# Side-chain swaps in a minibinder against a sunflower glutathione S-transferase T3-like protein

The target was glutathione S-transferase T3-like from Helianthus annuus.

Target sequence: MTSAKWTKVQEEALAKAWVHCSTNKKKGNQQNRDSFWRKILDHFNATVGGSNRTVHQVRSKWNPILTKINFFNGLYQQADRTRGSECKDLDVMKVALKEFKERFPNGFQHVEAWEVVRKHDKWAQVPLLGEEGEGSA

Starting minibinder: MSEREQQLEDQKIMLEIIREAAAGGGRFSRRYTRNMLPQFLEWRRDFLYYFLSSAAAADDDDDDDD

Structure prediction before any mutation:
């Protein structure tokens, strides 16, 4: 039964499903978590060509990933803000990955999903660190 | 380490990060903490629900029978 493991392609598809459904989440009508997550599951299945995953399985897989993505993203943006003029994106990535691994010994393993989430318009709406100039003390 | 044990360890680590940010001693702002805390609490609530449910249905992952 090899379908129990999540591949990187499946994690990316889950990220895409979450991003897609998040743009329609706040409609002021009766939204509930089960309806939201069923739409995520439907989108996920359409992307990967069907699966045996349940709503609980996709929710329990995504929530920890998203929480770690938000922490990684904070590290990435901080490294990006403080990079030297000759540092490339890959150098920024290496710093963020190293700092993540200092807290989570297994390292950050969701780069593909993070790339999907970071390109979402909602990304620009979520305030991270002190944003404009160094507000952290 | 099992997947459940790994999530427990990750939750402990994330809680410490959130507490550091809330105390103002870390590199993240209090506003960042406000955004992360609700996501973390949803993860923890969902994990506890799943953990308790899977203890009753360890040989079957389908807990959606309401």
């Amino acid at each position: 039964m090899t379908s129990a493991k999540w591949t990187k392609v499946q994690e990316e598809a889950l990220a895409k499903a979450w991003v897609h459904c998040s743009t329609n989440k706040k409609k002021g009508n009766q939204q509930n978590r089960d309806s939201f997550w069923r739409k995520i599951l439907d989108h996920f299945n359409a992307t990967v060509g069907g699966s045996n995953r349940t709503v609980h399985q996709v929710r329990s897989k995504w929530n920890p990933i998203l929480t770690k993505i938000n922490f990684f993203n904070g590290l990435y943006q901080q490294a990006d803000r403080t990079r030297g003029s000759e540092c490339k994106d890959l150098d920024v990535m290496k710093v963020a990955l190293k700092e993540f691994k200092e807290r989570f010994p297994n390292g950050f393993q969701h780069v593909e999903a993070w790339e999907v989430v970071r390109k979402h318009d909602k990304w620009a709406q979520v305030p991270l660190l002190g944003e404009e100039g160094e507000g952290s003390a | 380490m099992s997947e459940r044990e790994q999530q427990l360890e990750d939750q402990k680590i994330m809680l410490e990060i959130i507490r550091e940010a809330a105390a103002g001693g870390g590199r993240f702002s209090r506003r960042y903490t406000r955004n992360m805390l609700p996501q973390f609490l949803e993860w923890r609530r969902d994990f506890l629900y799943y953990f308790l449910s899977s203890a009753a249905a360890a040989d079957d992952d389908d807990d959606d029978d309401d």

All structures and effects on binding described here were computed, and none was measured in a laboratory.

## Q6S/Y32H/R45K

In the starting binder, Gln6 hydrogen-bonded to target Asn106, Tyr32 lay against target Phe71 and hydrogen-bonded to the backbone there and at Asn70, and Arg45 grazed target Arg33. The swaps were predicted to spare affinity, and the start remained the current lead. Ser6 lost contact, His32 settled against target Gly74 and Leu128, and Lys45 sat near the like-charged Arg33. The original hydrogen bonds thus seemed dispensable.

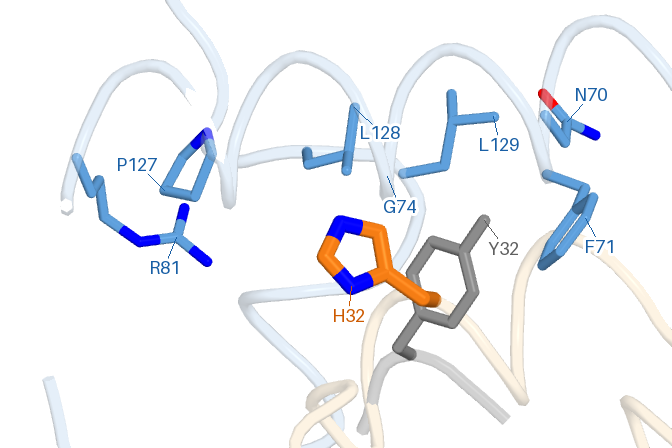
Y32H, with the old side chain gray, the new one orange, and target residues including Phe71, Gly74 and Leu128 blue. These views use one predicted model apiece and draw its polar contacts as dashes; the discussion ignores those that don't recur across predictions.

## E16D

Glu16, in the binder's first helix, only brushed target Arg103. The mutant's predicted binding paralleled that of the current lead, so it was not kept. The shorter Asp16 touched Arg103 just as lightly, suggesting little was at stake.

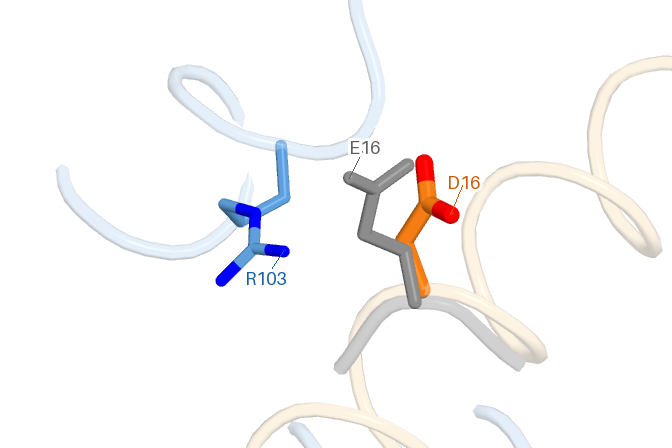
E16D beside target Arg103.

## E16Q/S29V/N35V

Binder Glu16 grazed target Arg103, loop residue Ser29 skimmed target Leu128 to Gly130, and second-helix Asn35 rested on target Val126. Modelling placed the mutant level with the current lead, which stayed. Of the new residues, only Val35 reached the target, faintly, at Asn70. The binder shifted, separating its Arg27 from target Glu99 and its Phe28 from target Phe71 at no apparent net cost.

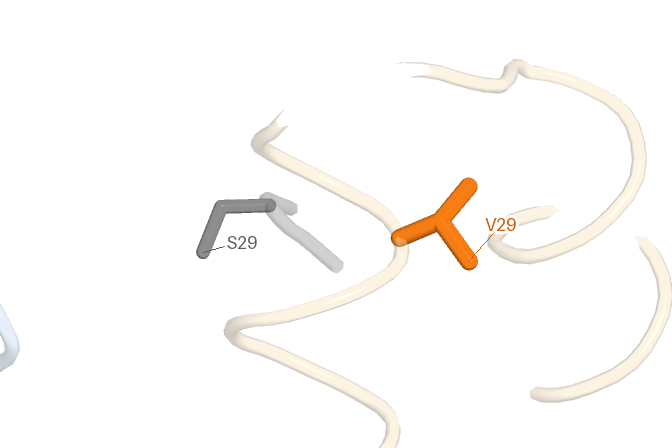
S29V, with the old binder laid onto the new pose and no target residue close enough to draw.

## Q6I/D10V/E20Y

Along the binder's first helix, Gln6 hydrogen-bonded to target Asn106, while Asp10 and Glu20 formed salt bridges with target Lys68 and Arg103, respectively. In silico, affinity declined steeply relative to the current lead. The mutant could not be placed reliably. Removing both acids from opposite basic residues was a plausible cause, though no swap was tested alone.

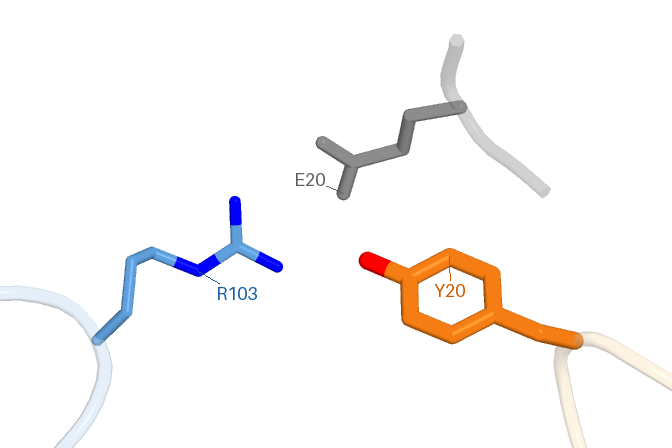
E20Y near target Arg103, with the mutant laid onto the earlier pose.

## M14K/E20L/M36L

Binder Met14 nestled against target Thr67 and Phe104, Glu20 paired with target Arg103, and Met36 leaned on target Phe71. Placed in the current lead, these swaps shifted predicted binding very unfavorably. No dependable pose emerged. A charge in a greasy contact or the lost salt bridge might have been responsible, but the three effects could not be separated.

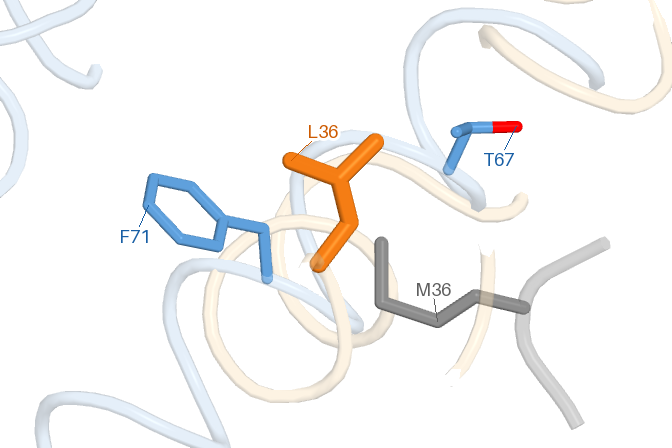
M36L near target Thr67 and Phe71, with the mutant laid onto the earlier pose.

## Q6E/Q7R/E16R

Binder Gln6 hydrogen-bonded to target Asn106, while Gln7 and Glu16 lightly touched target Pro64 and Arg103, respectively. Predicted binding after the swaps was, tentatively, reduced. The binder moved, and none of the new side chains held a steady contact. Repulsion between binder Arg16 and target Arg103 may have contributed.

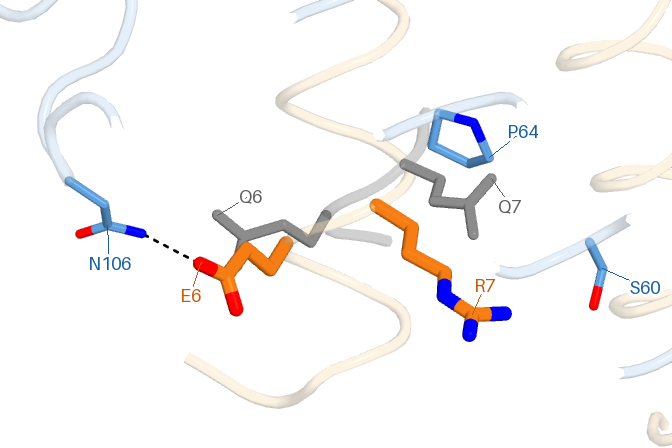
Q6E/Q7R with target Ser60, Pro64 and Asn106.

## D66Q

Asp66, at the end of the binder's acidic tail, had no lasting contact with the target. The swap was predicted to spare affinity and was not adopted. Gln66 found no partner either, which probably explained the indifference.

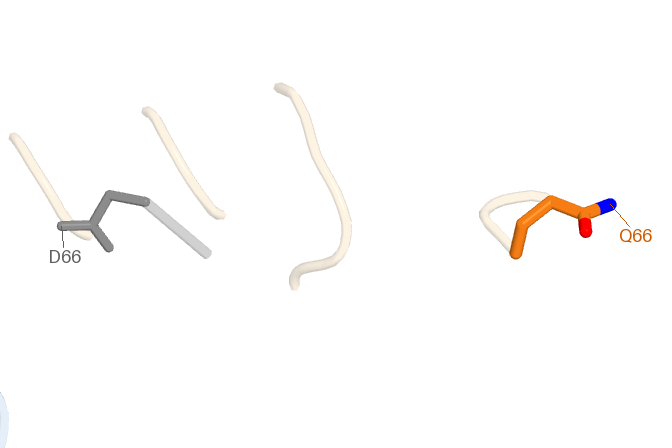
D66Q, with the old binder laid onto the new pose and no target residue within drawing range.

## I13T/Q39S/D61M

Binder Ile13 pressed against target Arg103 and Phe104, Gln39 touched target Leu66 and hydrogen-bonded to Asn70, and the tail's Asp61 had no steady partner. In predicted binding, the mutant greatly underperformed the current lead. Its position on the target was uncertain. Smaller polar residues at 13 and 39 may have weakened the packing of both helices at once.

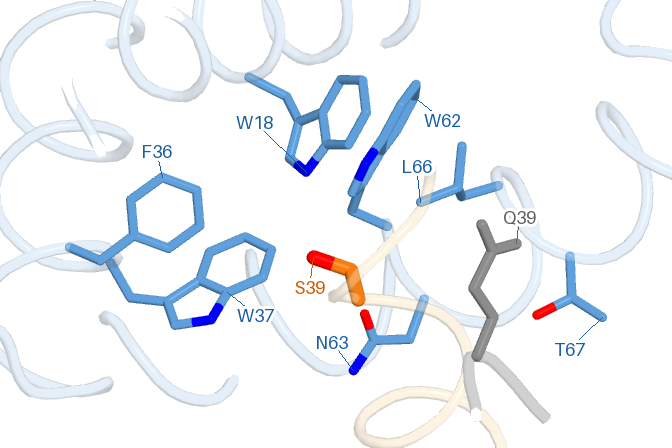
Q39S laid onto the earlier pose, with target residues including Asn63, Leu66 and Thr67.

## D10Y/W43M/D62S

Binder Asp10 paired with target Lys68 and touched Phe104, Trp43 covered target Asn63, Pro64 and Thr67, and Asp62 lay free in the tail. Modelling put the mutant far below the current lead, without a trustworthy pose. Tyrosine cannot form a salt bridge and methionine lacks tryptophan's broad face, so either loss could have mattered.

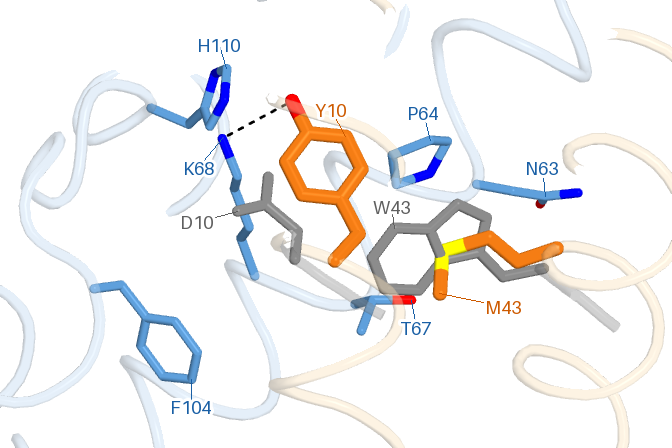
D10Y/W43M with target residues including Pro64, Thr67, Lys68 and Phe104.

## S29T

Ser29, in the binder's connecting loop, skimmed target Leu128, Leu129 and Gly130. Computed affinity was on par with the current lead, which was retained. Thr29 grazed target Glu134 instead, and binder Glu42 came to rest on target Asn63. The position appeared too peripheral for an extra methyl group to matter.

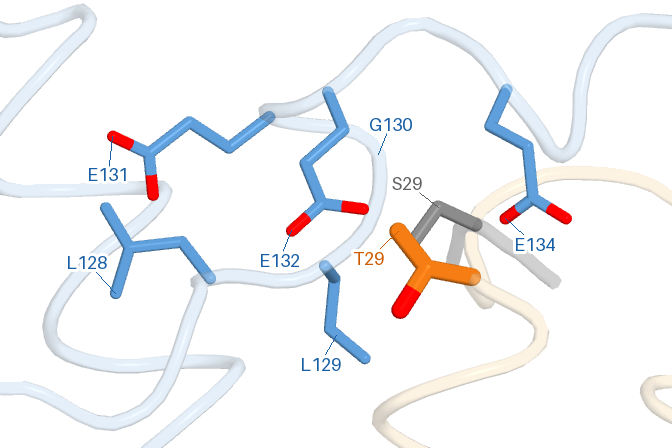
S29T beside target Leu128 through Glu132, and Glu134.

## E16W/F28Y/Y32I

Binder Glu16 brushed target Arg103, Phe28 contacted target Phe71 and Leu129, and Tyr32 engaged the same Phe71 and its neighboring backbone. Introduced into the current lead, the swaps shifted modelled binding unfavorably. With no reliable pose, contacts could not explain why, although a branched isoleucine may have been a poor substitute for a flat ring.

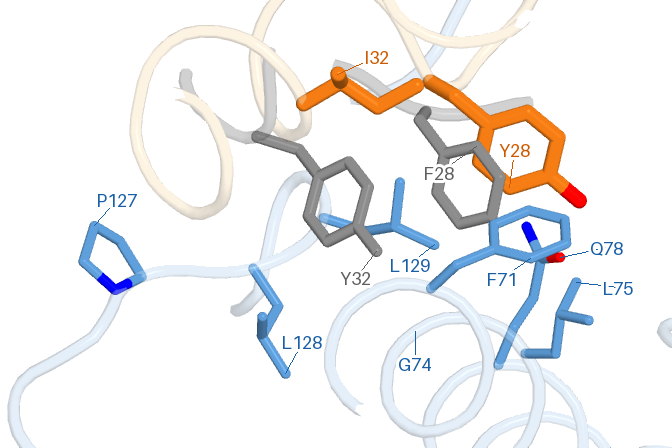
F28Y/Y32I laid onto the earlier pose, with target residues including Phe71, Gly74 and Leu129.

## D46E

Asp46, in the binder's second helix, formed a salt bridge with target Arg59. Expected binding after the swap was unchanged, tentatively, and the current lead stood. Glu46 kept both the bridge and the packing against Arg59, suggesting that either length of acid would serve.

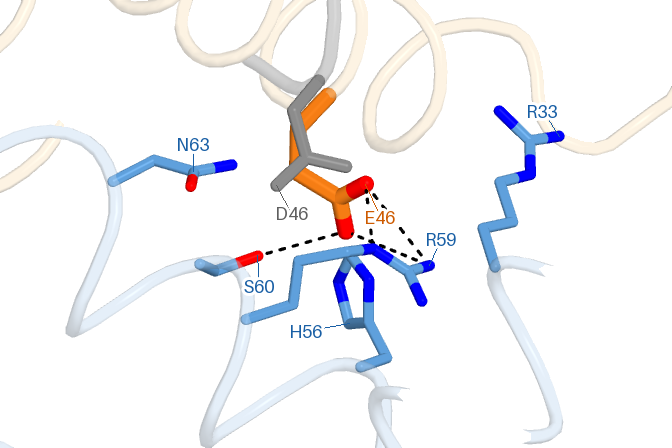
D46E with target residues including His56, Arg59 and Asn63.

## M14R/R31M/D46T

Binder Met14 lay against target Thr67 and Phe104, Arg31 rested on target Pro127, and Asp46 paired with target Arg59. The swaps were predicted to compromise affinity severely, and no convincing pose was found. Both mutants with a positive charge at 14 had now fared badly, hinting at a hydrophobic preference, but each had also removed a salt-bridging acid.

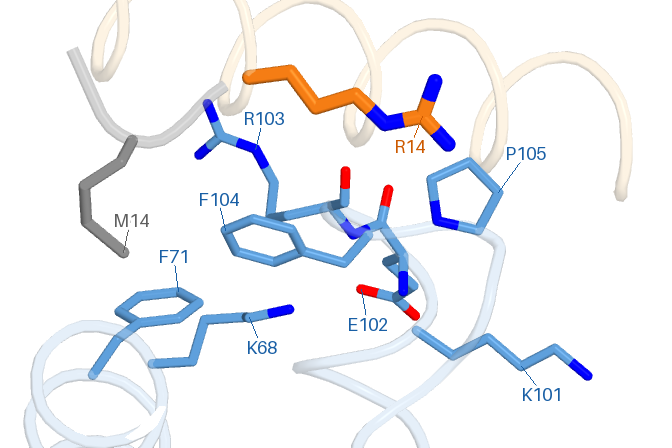
M14R laid onto the earlier pose, with target residues including Lys68, Phe71 and Phe104.

## M36L

Met36, in the binder's second helix, leaned on target Phe71. This mutant's predicted binding outperformed the current lead, and it took over that role. In a shifted pose, Leu36 touched target Asn70 as well as Phe71, and binder Met14 reached target Lys68. Branched, less flexible leucine probably fitted the target helix more snugly. In hindsight, the failure of M14K/E20L/M36L likely came from its other swaps: a poor combination can conceal a useful change.

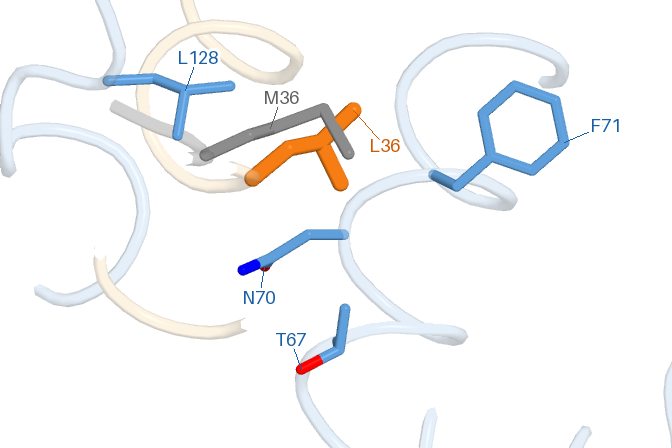
M36L with target Thr67, Asn70, Phe71 and Leu128.

## Y32F/P38R/D66Q

In the current lead, now carrying Leu36, binder Tyr32 rested on target Gly74 and Gln77, while binder Pro38 and Asp66 had no steady partners. Modelling placed the mutant far above that design, and all three swaps were carried forward.

The pose shifted again. Phe32 fitted against target Asn70, Gly74, Leu129 and Gly130, and binder Phe28 also reached Gly74, while Arg38 and Gln66 made no lasting contact. Shedding the hydroxyl may have let the ring settle between the target's helix and loop, and replacing proline may have steadied the binder's second helix. D66Q had been neutral alone, but neither of the other swaps was isolated.

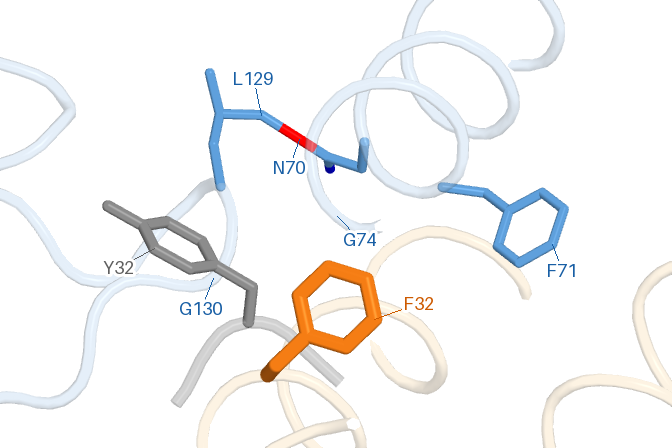
Y32F with target Asn70, Phe71, Gly74, Leu129 and Gly130, the old binder laid onto the new pose.

## F28H/R31K/Q39M

Binder Phe28 now touched target Phe71 and Gly74, Arg31 lay against target Glu132, and Gln39 met target Leu66 and Thr67. In silico, affinity declined relative to the current lead, and the mutant was dropped. His28 and Lys31 lost steady contact, whereas Met39 kept its neighbors and added target Asn70 and a backbone hydrogen bond to Thr67. The losses, perhaps especially the phenyl ring, seemed to outweigh those gains.

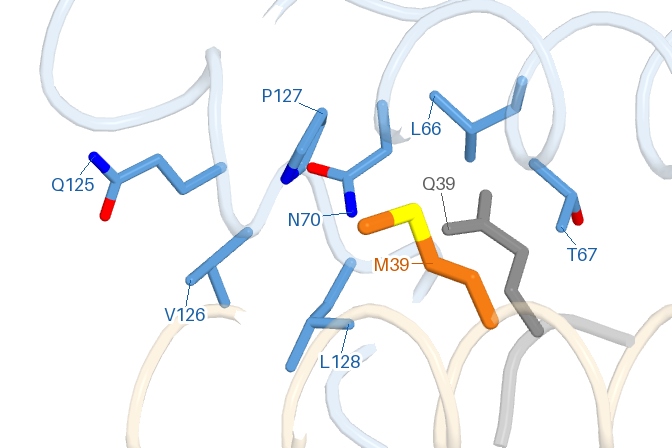
Q39M with target residues including Leu66, Thr67 and Asn70.

## The final design and what the target wants

The best design was Y32F/M36L/P38R/D66Q, predicted to bind far better than the start through a confidently modelled interface.

Final sequence: MSEREQQLEDQKIMLEIIREAAAGGGRFSRRFTRNLLRQFLEWRRDFLYYFLSSAAAADDDDDDDQ

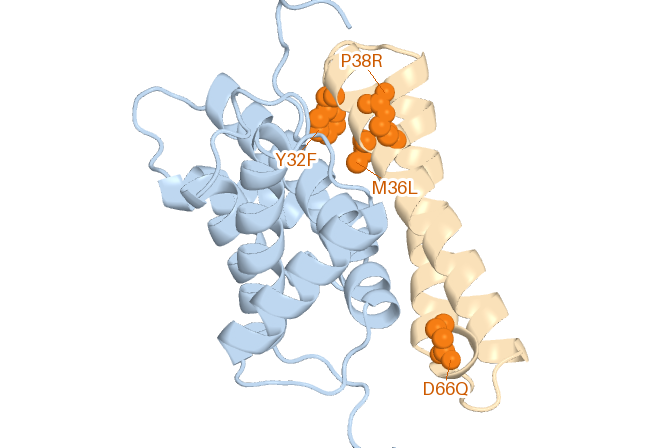
The final complex, with the target pale blue, the binder pale orange, and side chains that differ from the start as orange spheres.

The predictions favored a hydrophobic center, with binder Ile13, Met14 and Ile17 over target Phe104, and binder Phe28, Phe32 and Leu36 around target Asn70, Phe71 and Gly74. Leucine at 36 was the only gain established alone. Phenylalanine at 32 was favored together with the removal of binder Pro38. Farther along, binder Gln39, Trp43 and Tyr49 covered the target from Thr67 back to His56.

Around that center, the favored designs kept complementary charges: binder Asp10, Glu20 and an acid at 46 facing target Lys68, Arg103 and Arg59, respectively. Binder Arg27 paired with target Glu99, though losing that bridge was tolerated, as were mild swaps at binder positions 6, 16, 29, 35, 45 and 66.

The predictions disfavored mutants that stripped the bridging acids, put positive charge at 14, shrank Ile13 or Trp43, replaced Phe28, or removed the ring at 32. Each warning came from combined swaps, so the blame on any one position remains an inference.